# Recognition of profilin by a helical minibinder

A tryptophan on one of the strands of profilin, an actin-binding protein, is the landmark of the site considered here. Small aliphatic residues lie beside it, and the C-terminal helix runs nearby. The target is a mammalian profilin, and the binder has 63 residues.

Target sequence: MADGTCQDAAIVGYKDTPSIWAAVPGKAFANITPAEVGVLVGKDRASLCVNGLTIGGQKCSVIRDTLLQEGEFSMDLRTKSTGGAPTFNVTVAMTAKTLVLLMGKEGIHGGVINKKCYEMANHLRRSQY

Starting binder: QREAERFLEELKRSAESLKRHGVSEEAARYFLYLLVEDGDDSKERRVLRRLERFIRRLWRRRQ

Backbone model:
């Protein structure tokens, strides 16, 4: 297993019928559903900020939502935990055709995950994705 | 060892999917390398080198 800063990652096409382009098998993002994608890109941002959301069944709270804002196109989340289990920082970035999702390992600061997710999204944008 | 081989095979499947979707070699490389991450462990370096060769072969085809 890699010993980097990220424990989970995915690239998901969100246009028309959502589909997973790449994901880490056996991790939460690999189980993302079309309904969850619909919530992520949906217009009702206030409900997300109040109620949170799930990705692959993993419950998350919204830390900062600028996913649909031009010039930003990113959203920071934190996983929810019960029973004192650790929580992890998550960033979702939106490109023209995809959502890029990254989850950090325990103790990895959200700013690190945000930067990596932004950079990954920019690699896709350079080829008009 | 067997775990590393399974992991590498799953990364190769992801690379093939990204190419099929038209993702550039650069973008695919960045994404897949996030999952491996460089480290001091020789096993990780070996996985990275094997993944690098596979990616180069996969994208070097005419397109």
């Amino acid at each position: 297993m890699a010993d980097g800063t990220c424990q989970d990652a995915a690239i998901v096409g969100y246009k028309d019928t959502p589909s997973i382009w790449a994901a880490v098998p056996g991790k939460a993002f690999a189980n993302i559903t079309p309904a969850e994608v619909g919530v992520l890109v949906g217009k009702d941002r206030a409900s997300l900020c109040v109620n949170g959301l799930t990705i692959g069944g993993q419950k998350c709270s919204v830390i900062r939502d600028t996913l649909l804002q031009e010039g930003e196109f990113s959203m920071d989340l934190r996983t929810k935990s019960t029973g004192g289990a650790p929580t992890f920082n998550v960033t979702v970035a939106m490109t023209a055709k995809t959502l890029v999702l990254l989850m950090g390992k325990e103790g990895i600061h959200g700013g690190v995950i945000n930067k990596k997710c932004y950079e990954m999204a920019n690699h896709l944008r350079r080829s008009q994705y | 060892q067997r775990e590393a081989e399974r992991f590498l095979e799953e990364l190769k499947r992801s690379a093939e999917s990204l190419k099929r979707h038209g993702v550039s070699e650069e973008a695919a490389r960045y994404f897949l390398y996030l999952l491996v991450e460089d480290g001091d462990d020789s096993k990780e370096r070996r996985v990275l080198r094997r993944l690098e060769r596979f990616i180069r072969r996969l994208w070097r085809r005419r397109q």

All structures and binding verdicts here come from computation rather than experiment. Each mutant alters the binder and is compared with the incumbent, the best design so far.

At the outset, the binder's first helix lies along target Trp21, Ala22 and Pro25. Its second helix places Phe31 among target Ala9, Ala10, Ile11, Ala22 and Met120, while binder Glu26 and Tyr30 face the C-terminal helix.

## Mutant 1

Next to the incumbent, Ser14Gly/Ser17Lys/Ala27Leu is predicted to bind far worse. Binder Lys17 rests against target Trp21 but lacks the serine's hydrogen bond to its backbone. Binder Leu27 keeps the alanine's partners, target His123 and Leu124, yet the pose shifts and binder Glu26 leaves His123. The leucine may be too bulky, and glycine may also weaken the first helix.

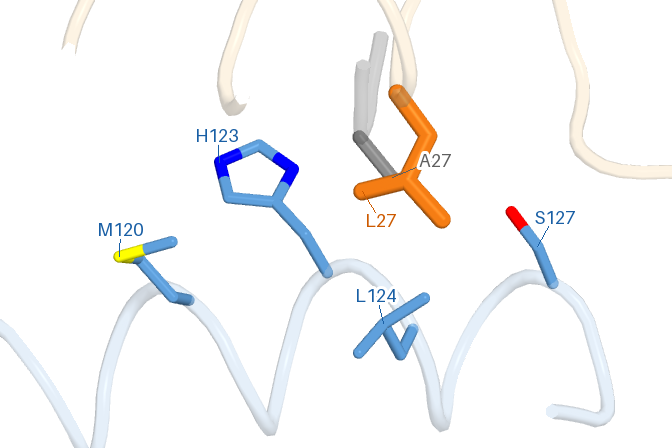
Ala27Leu beside target Met120, His123, Leu124 and Ser127, with the old side chain gray, the new one orange and target residues blue. In every panel, a dashed line is a polar contact in that particular model; the text counts only contacts that most of the models share.

## Mutant 2

According to the model, Ser14Ile/Leu18Phe/Tyr30Phe likely diminishes binding. Lacking a hydroxyl, binder Phe30 cannot hydrogen-bond to target Glu119, and binder Phe18 trades target Trp21 for Ile11. Hydrogen bonds from binder His21, Gly22 and Glu26 also vanish, perhaps outweighing new backbone bonds from binder Tyr33.

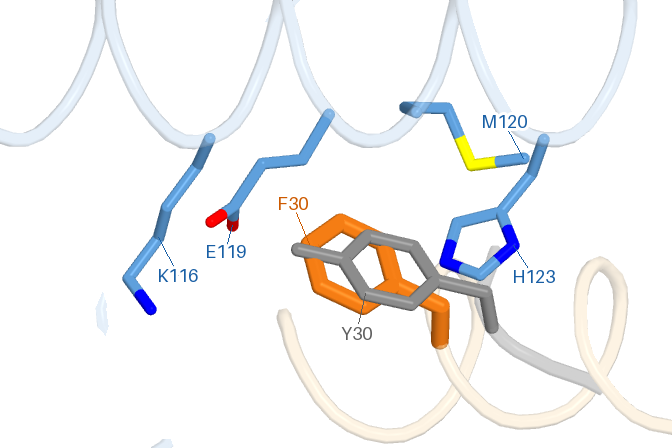
Tyr30Phe with target Lys116, Glu119, Met120 and His123.

## Mutant 3

Against the target, Phe7Tyr/Glu26Leu/Glu44Tyr is computed to perform worse than the incumbent. Binder Glu26 offers a hydrogen bond to target His123 and a salt bridge to Arg126, whereas leucine merely leans on His123. That loss is the likeliest cause, since binder Tyr7 gains contact with target Pro25 and position 44 stays off the interface.

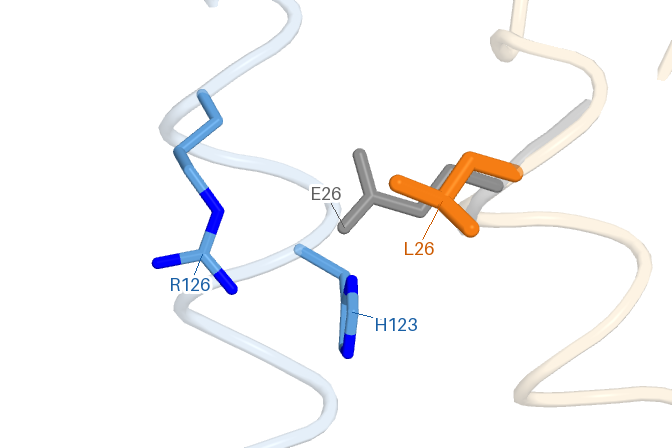
Glu26Leu with target His123 and Arg126.

## Mutant 4

If the binder takes on Val23Trp/Ser24Asn/Glu26Leu, its predicted engagement is severely impaired. No reliable complex emerges. Binder Val23 ordinarily nestles against target Trp21 and Leu124, where an indole may not fit. The previous mutant still docks with Leu26, which casts suspicion on the loop mutations.

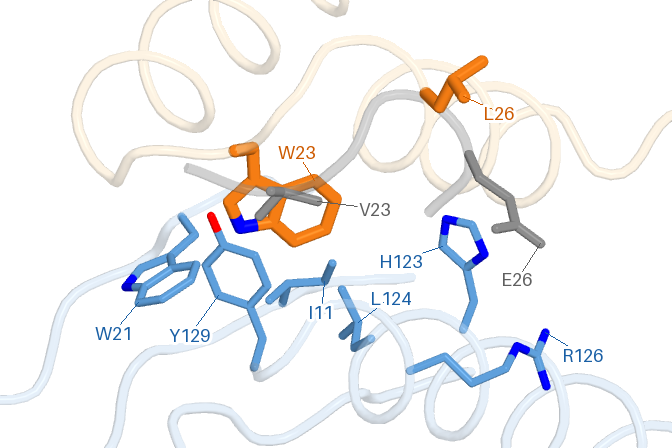
Val23Trp and Glu26Leu with target Ile11, Trp21, His123, Leu124, Arg126 and Tyr129.

## Mutant 5

Relative to the incumbent, His21Arg/Leu34Phe/Lys43His seems in the model to favor complex formation. Binder Leu34 reaches only target Leu102, while phenylalanine also meets Met1, Cys6 and Met120, plausibly filling a hydrophobic hollow more completely. Binder Arg21 stays against target Trp21 but moves its side-chain hydrogen bond from that residue to Ser19. Binder His43 makes no lasting contact. All three mutations are carried forward, their separate contributions unresolved.

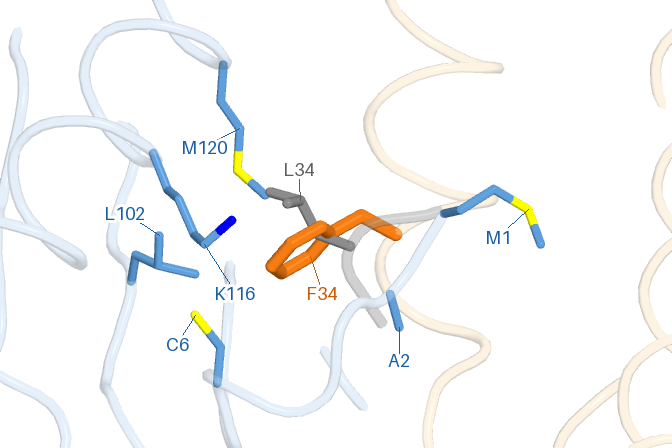
Leu34Phe with target Met1, Ala2, Cys6, Leu102, Lys116 and Met120.

## Mutant 6

Modeling suggests that, upon Leu18Lys/Val23Ala/Ser24Asp, the binder loses much of its affinity. Binder Leu18 and Val23 both cover target Trp21; lysine disengages, and alanine only grazes Tyr129. In a different pose, binder Asp24 meets both target aromatics and hydrogen-bonds to Tyr129, apparently a poor substitute for the nonpolar cover.

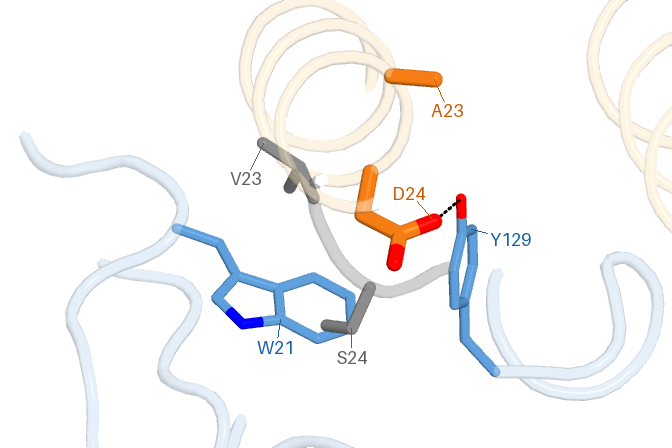
Val23Ala and Ser24Asp with target Trp21 and Tyr129, the old binder laid onto the new pose.

## Mutant 7

Next to the incumbent, Phe31Met/Leu48Tyr is predicted to bind about equally well. As the pose shifts, binder Met31 keeps the ring's contacts with target Ile11 and Met120 and exchanges Ala9, Ala10 and Ala22 for Trp21 and Leu124. A flexible hydrophobic chain seems adequate here. Binder position 48 remains away from the target, and the incumbent stands.

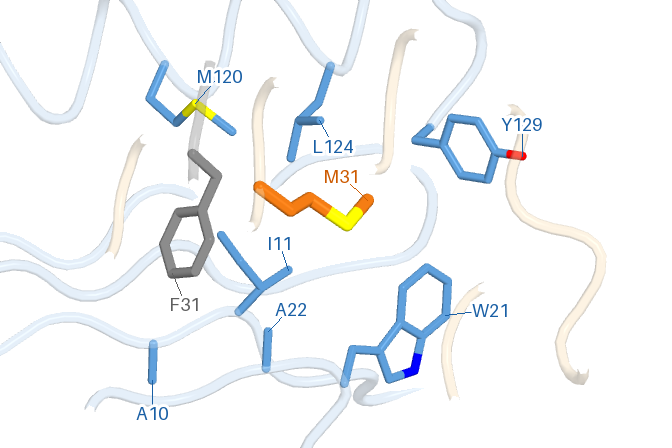
Phe31Met with target Ala10, Ile11, Trp21, Ala22, Met120, Leu124 and Tyr129.

## Mutant 8

According to the model, Phe7Asp/Arg21Leu/Val36Lys likely diminishes binding sharply. No dependable pose remains to inspect. Leucine cannot reproduce binder Arg21's hydrogen bond to target Ser19, and aspartate puts a charge where binder Phe7 meets target Pro25; either could matter.

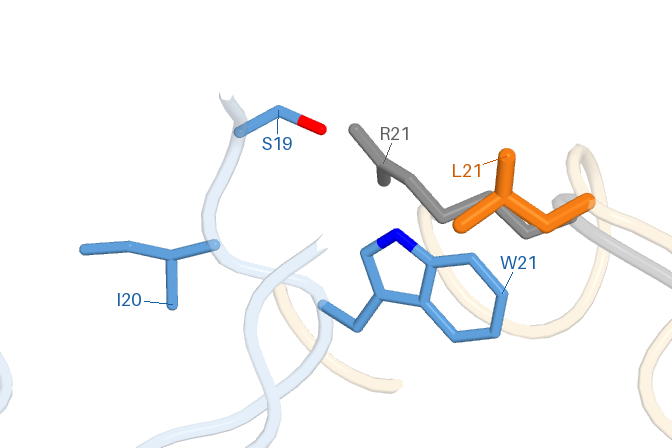
Arg21Leu with target Ser19, Ile20 and Trp21.

## Mutant 9

Against the target, Glu10Tyr/Arg21Val is computed to perform far worse than the incumbent. Again the placement is uncertain, and again binder position 21 has become aliphatic, hinting that it needs a polar group. A tyrosine replacing binder Glu10 might also crowd target Pro25.

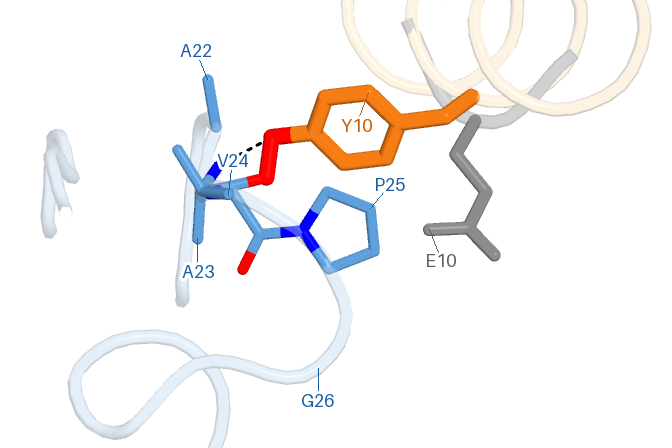
Glu10Tyr with target Ala22, Ala23, Val24, Pro25 and Gly26.

## Mutant 10

If the binder takes on Glu10Gln/Glu26Met, its predicted engagement is impaired. Binder Gln10 preserves the contact with target Pro25, but Met26 holds neither target His123 nor Arg126. As with leucine, losing the carboxylate is the probable cost.

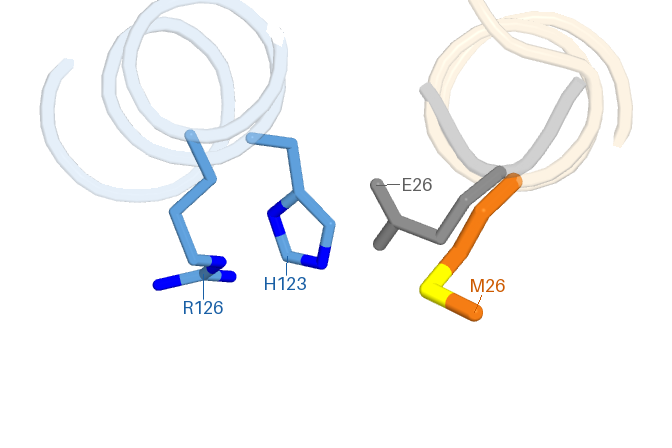
Glu26Met with target His123 and Arg126.

## Mutant 11

Relative to the incumbent, Phe7Leu/Glu26Arg seems in the model to disfavor complex formation. Binder Arg26 replaces the salt bridge with a positive charge close to target Arg126, presumably a repulsive pairing. Binder Leu7, meanwhile, scarcely reaches target Pro25.

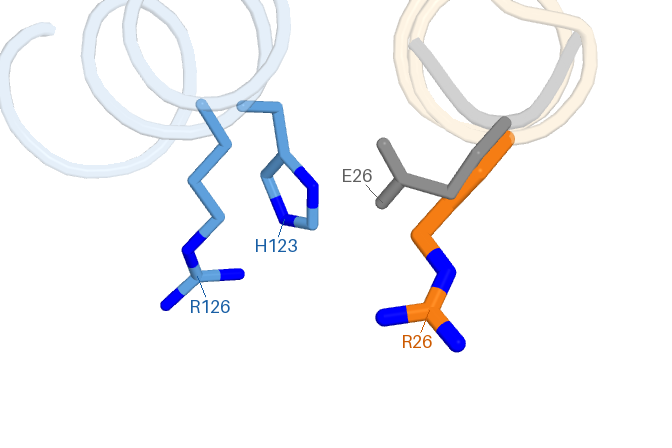
Glu26Arg with target His123 and Arg126.

## Mutant 12

Modeling suggests that, upon Ser17Val/Arg21Ser/Asp38Arg, the binder suffers a large loss of affinity. Binder Val17 and Ser21 both touch target Trp21, but the hydrogen bonds to its backbone and to Ser19 are gone. Binder Glu26 also leaves target His123, and Arg38 only brushes target Met1. Polarity at position 21 may be of little use without reach.

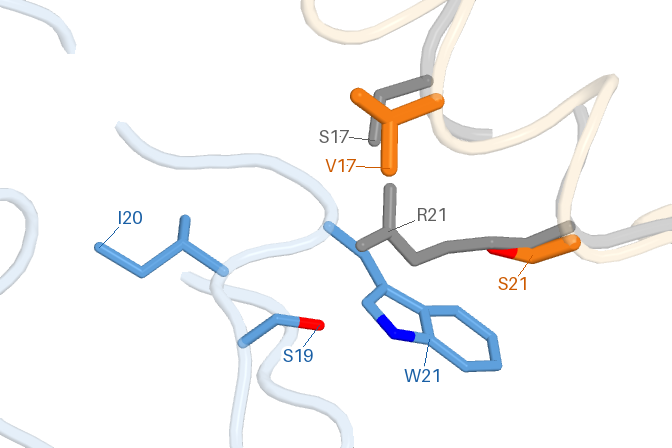
Arg21Ser and Ser17Val with target Ser19, Ile20 and Trp21.

## Mutant 13

Next to the incumbent, Phe7Ile/Tyr30Trp/Glu37Asp is predicted to bind far worse. Binder Trp30 hydrogen-bonds to target His123 while binder Glu26 loses that partner, suggesting that the larger ring displaces it. Binder Ile7 all but loses target Pro25. A new salt bridge from binder Asp37 to target Lys105 does not appear to compensate.

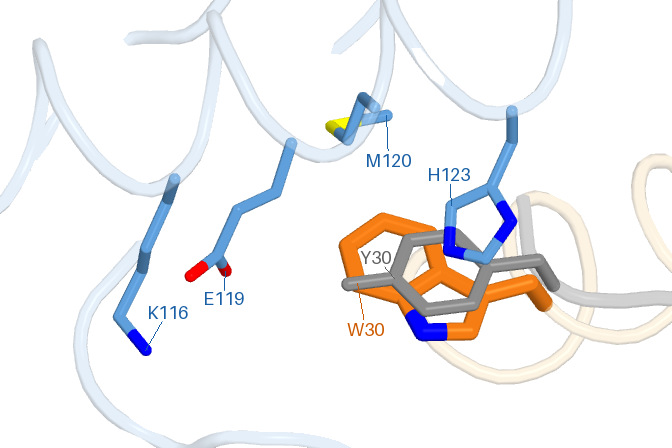
Tyr30Trp with target Lys116, Glu119, Met120 and His123.

## Mutant 14

According to the model, Ser14Gln/Leu35Val/Gly39Ser likely enhances binding. Binder Gln14 keeps the serine's contact with target Ala22 and is long enough to hydrogen-bond to the backbone of Ala23. Binder Val35 retains target Val24, and Ser39 has no steady partner. Binder Asp38 now bonds to the backbone of target Gly4 and Cys6, though close to the like-charged Asp3. The added hydrogen bonds may explain the gain, and this mutant becomes the incumbent.

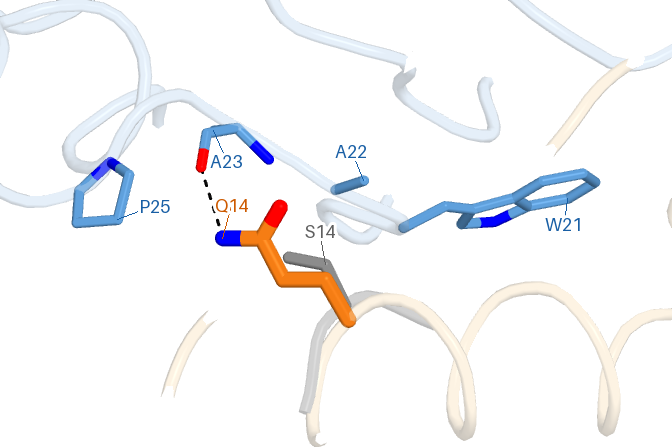
Ser14Gln with target Trp21, Ala22, Ala23 and Pro25.

## Mutant 15

Against the target, Glu10Pro/Phe31Arg/Asp40Tyr is computed to perform far worse than the incumbent. No credible docking is found, and each mutation is suspect. Proline can disrupt the first helix, arginine brings charge into binder Phe31's nonpolar seat, and tyrosine forfeits binder Asp40's salt bridge to target Lys105.

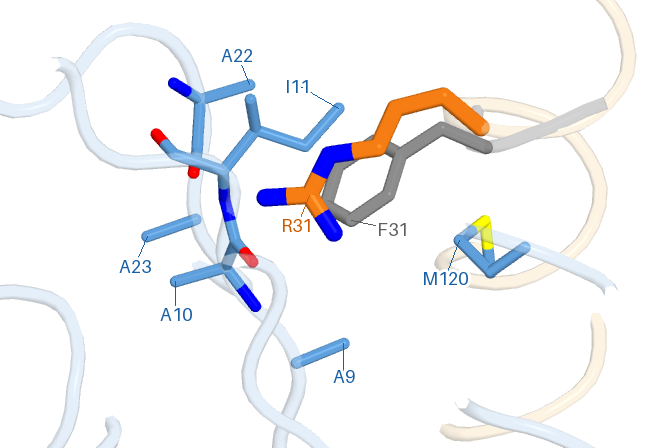
Phe31Arg with target Ala9, Ala10, Ile11, Ala22, Ala23 and Met120, the variant laid onto the earlier design's pose.

## Mutant 16

If the binder takes on Tyr30Ala/Asp38Ala, its predicted engagement is enhanced. Binder Ala30 largely relinquishes target Met120 and His123. Binder Ala38 gives up the bonds to target Gly4 and Cys6, escapes the charge of Asp3, and forms a backbone-to-backbone hydrogen bond with Gln7.

The pose shifts: binder Phe34 now meets target Ala9, Ile11, Val100, Leu102 and Met120, binder Phe31 moves toward target Trp21 and Tyr129, and binder Ser17 loses its hydrogen bond. Smaller side chains may let the second helix settle more favorably. Both mutations are kept.

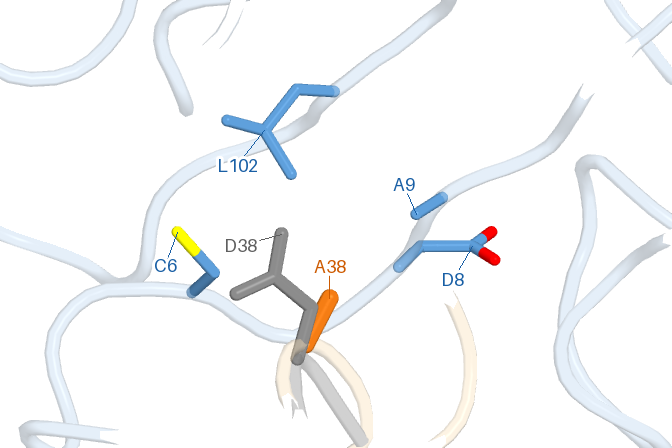
Asp38Ala with target Cys6, Asp8, Ala9 and Leu102, the old binder laid onto the new pose.

## Mutant 17

Relative to the incumbent, Glu10Ala/Phe31Met seems in the model to leave complex formation essentially unaffected. Binder Ala10 still touches target Pro25, and Met31 keeps the ring's partners, target Ile11, Trp21, Leu124 and Tyr129. Neither the carboxylate nor the aromatic ring appears essential. The incumbent is retained.

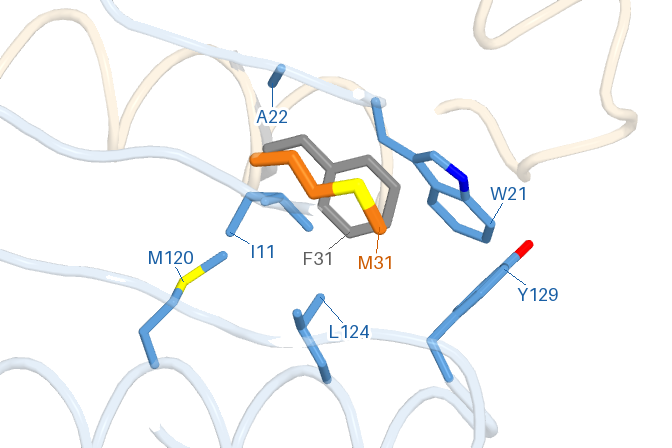
Phe31Met with target Ile11, Trp21, Ala22, Met120, Leu124 and Tyr129.

## Mutant 18

Modeling suggests that, upon Gln14Tyr/Ser39Gln, the binder loses affinity. Binder Tyr14 spreads along target Ile20 through Ala23 but lacks the glutamine's hydrogen bond to the backbone. Binder Gln39 loosens the contact that Ser39 has by now made with target Val24. Broader coverage apparently cannot repay these losses.

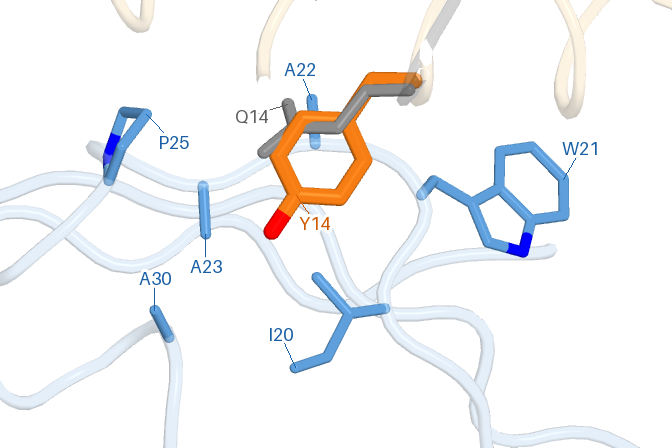
Gln14Tyr with target Ile20, Trp21, Ala22, Ala23, Pro25 and Ala30.

## Mutant 19

Next to the incumbent, Arg21His/Ala30Pro/Phe34Ile is predicted to bind worse. Binder Ile34 meets only target Cys6 and Leu102, leaving most of the phenylalanine's hollow. Binder Pro30 touches target Met120 and His123 but may strain its own helix, and binder His21 bonds to target Trp21 instead of Ser19. The pose shifts, restoring some earlier contacts at the expense of those with target Val24 and Pro25 made by binder Phe7 and Leu11.

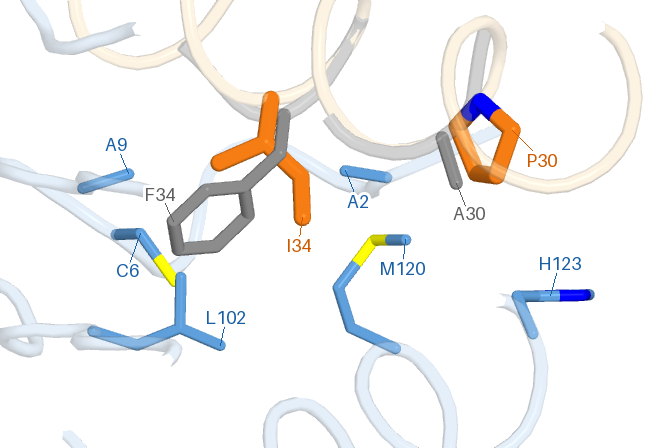
Phe34Ile and Ala30Pro with target Ala2, Cys6, Ala9, Leu102, Met120 and His123, the old binder laid onto the new pose.

## What profilin asks of a binder

The best design is mutant 16, which carries Ser14Gln/His21Arg/Tyr30Ala/Leu34Phe/Leu35Val/Asp38Ala/Gly39Ser/Lys43His. Its interface is modeled with confidence, and its predicted binding far exceeds that of the starting design.

Final binder: QREAERFLEELKRQAESLKRRGVSEEAARAFLYFVVEASDDSHERRVLRRLERFIRRLWRRRQ

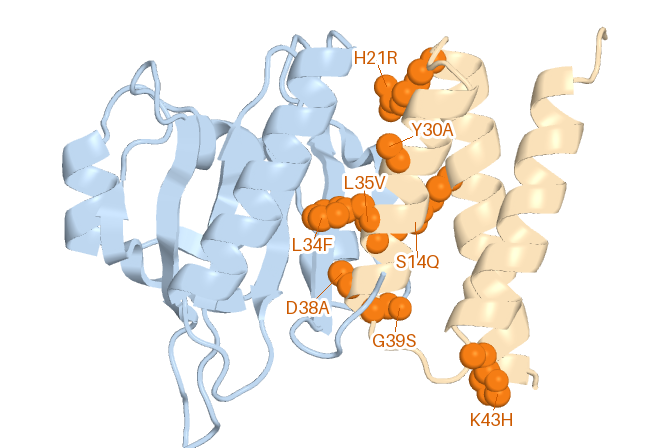
The final complex, with the target pale blue, the binder pale orange and side chains that differ from the start shown as orange spheres.

Because the mutations come in groups, preferences at single positions are inferences. The predictions favor a hydrophobic center: phenylalanine or methionine at binder position 31, between target Ile11, Trp21, Leu124 and Tyr129, and phenylalanine at 34, over target Val100, Leu102 and Met120. Binder Leu18, Val23 and Ala27 supply nonpolar cover for target Trp21 and Tyr129, while binder Phe7, Leu11 and Val35 cover the stretch from target Ala22 to Pro25.

Around this center, they favor polar side chains with reach: binder Gln14 to the backbone of target Ala23, binder Arg21 to target Ser19, and binder Asp40 to target Lys105. Small residues suit binder positions 30, 38 and 39. Binder Glu26 fares better than its replacements while it faces target His123 and Arg126, although it has no steady contact in the final pose.

The predictions argue against charge at binder positions 18 and 31, added bulk at 23, 27 and 30, aliphatic or short side chains at 21, positive charge facing target Arg126, and proline within the binding helices.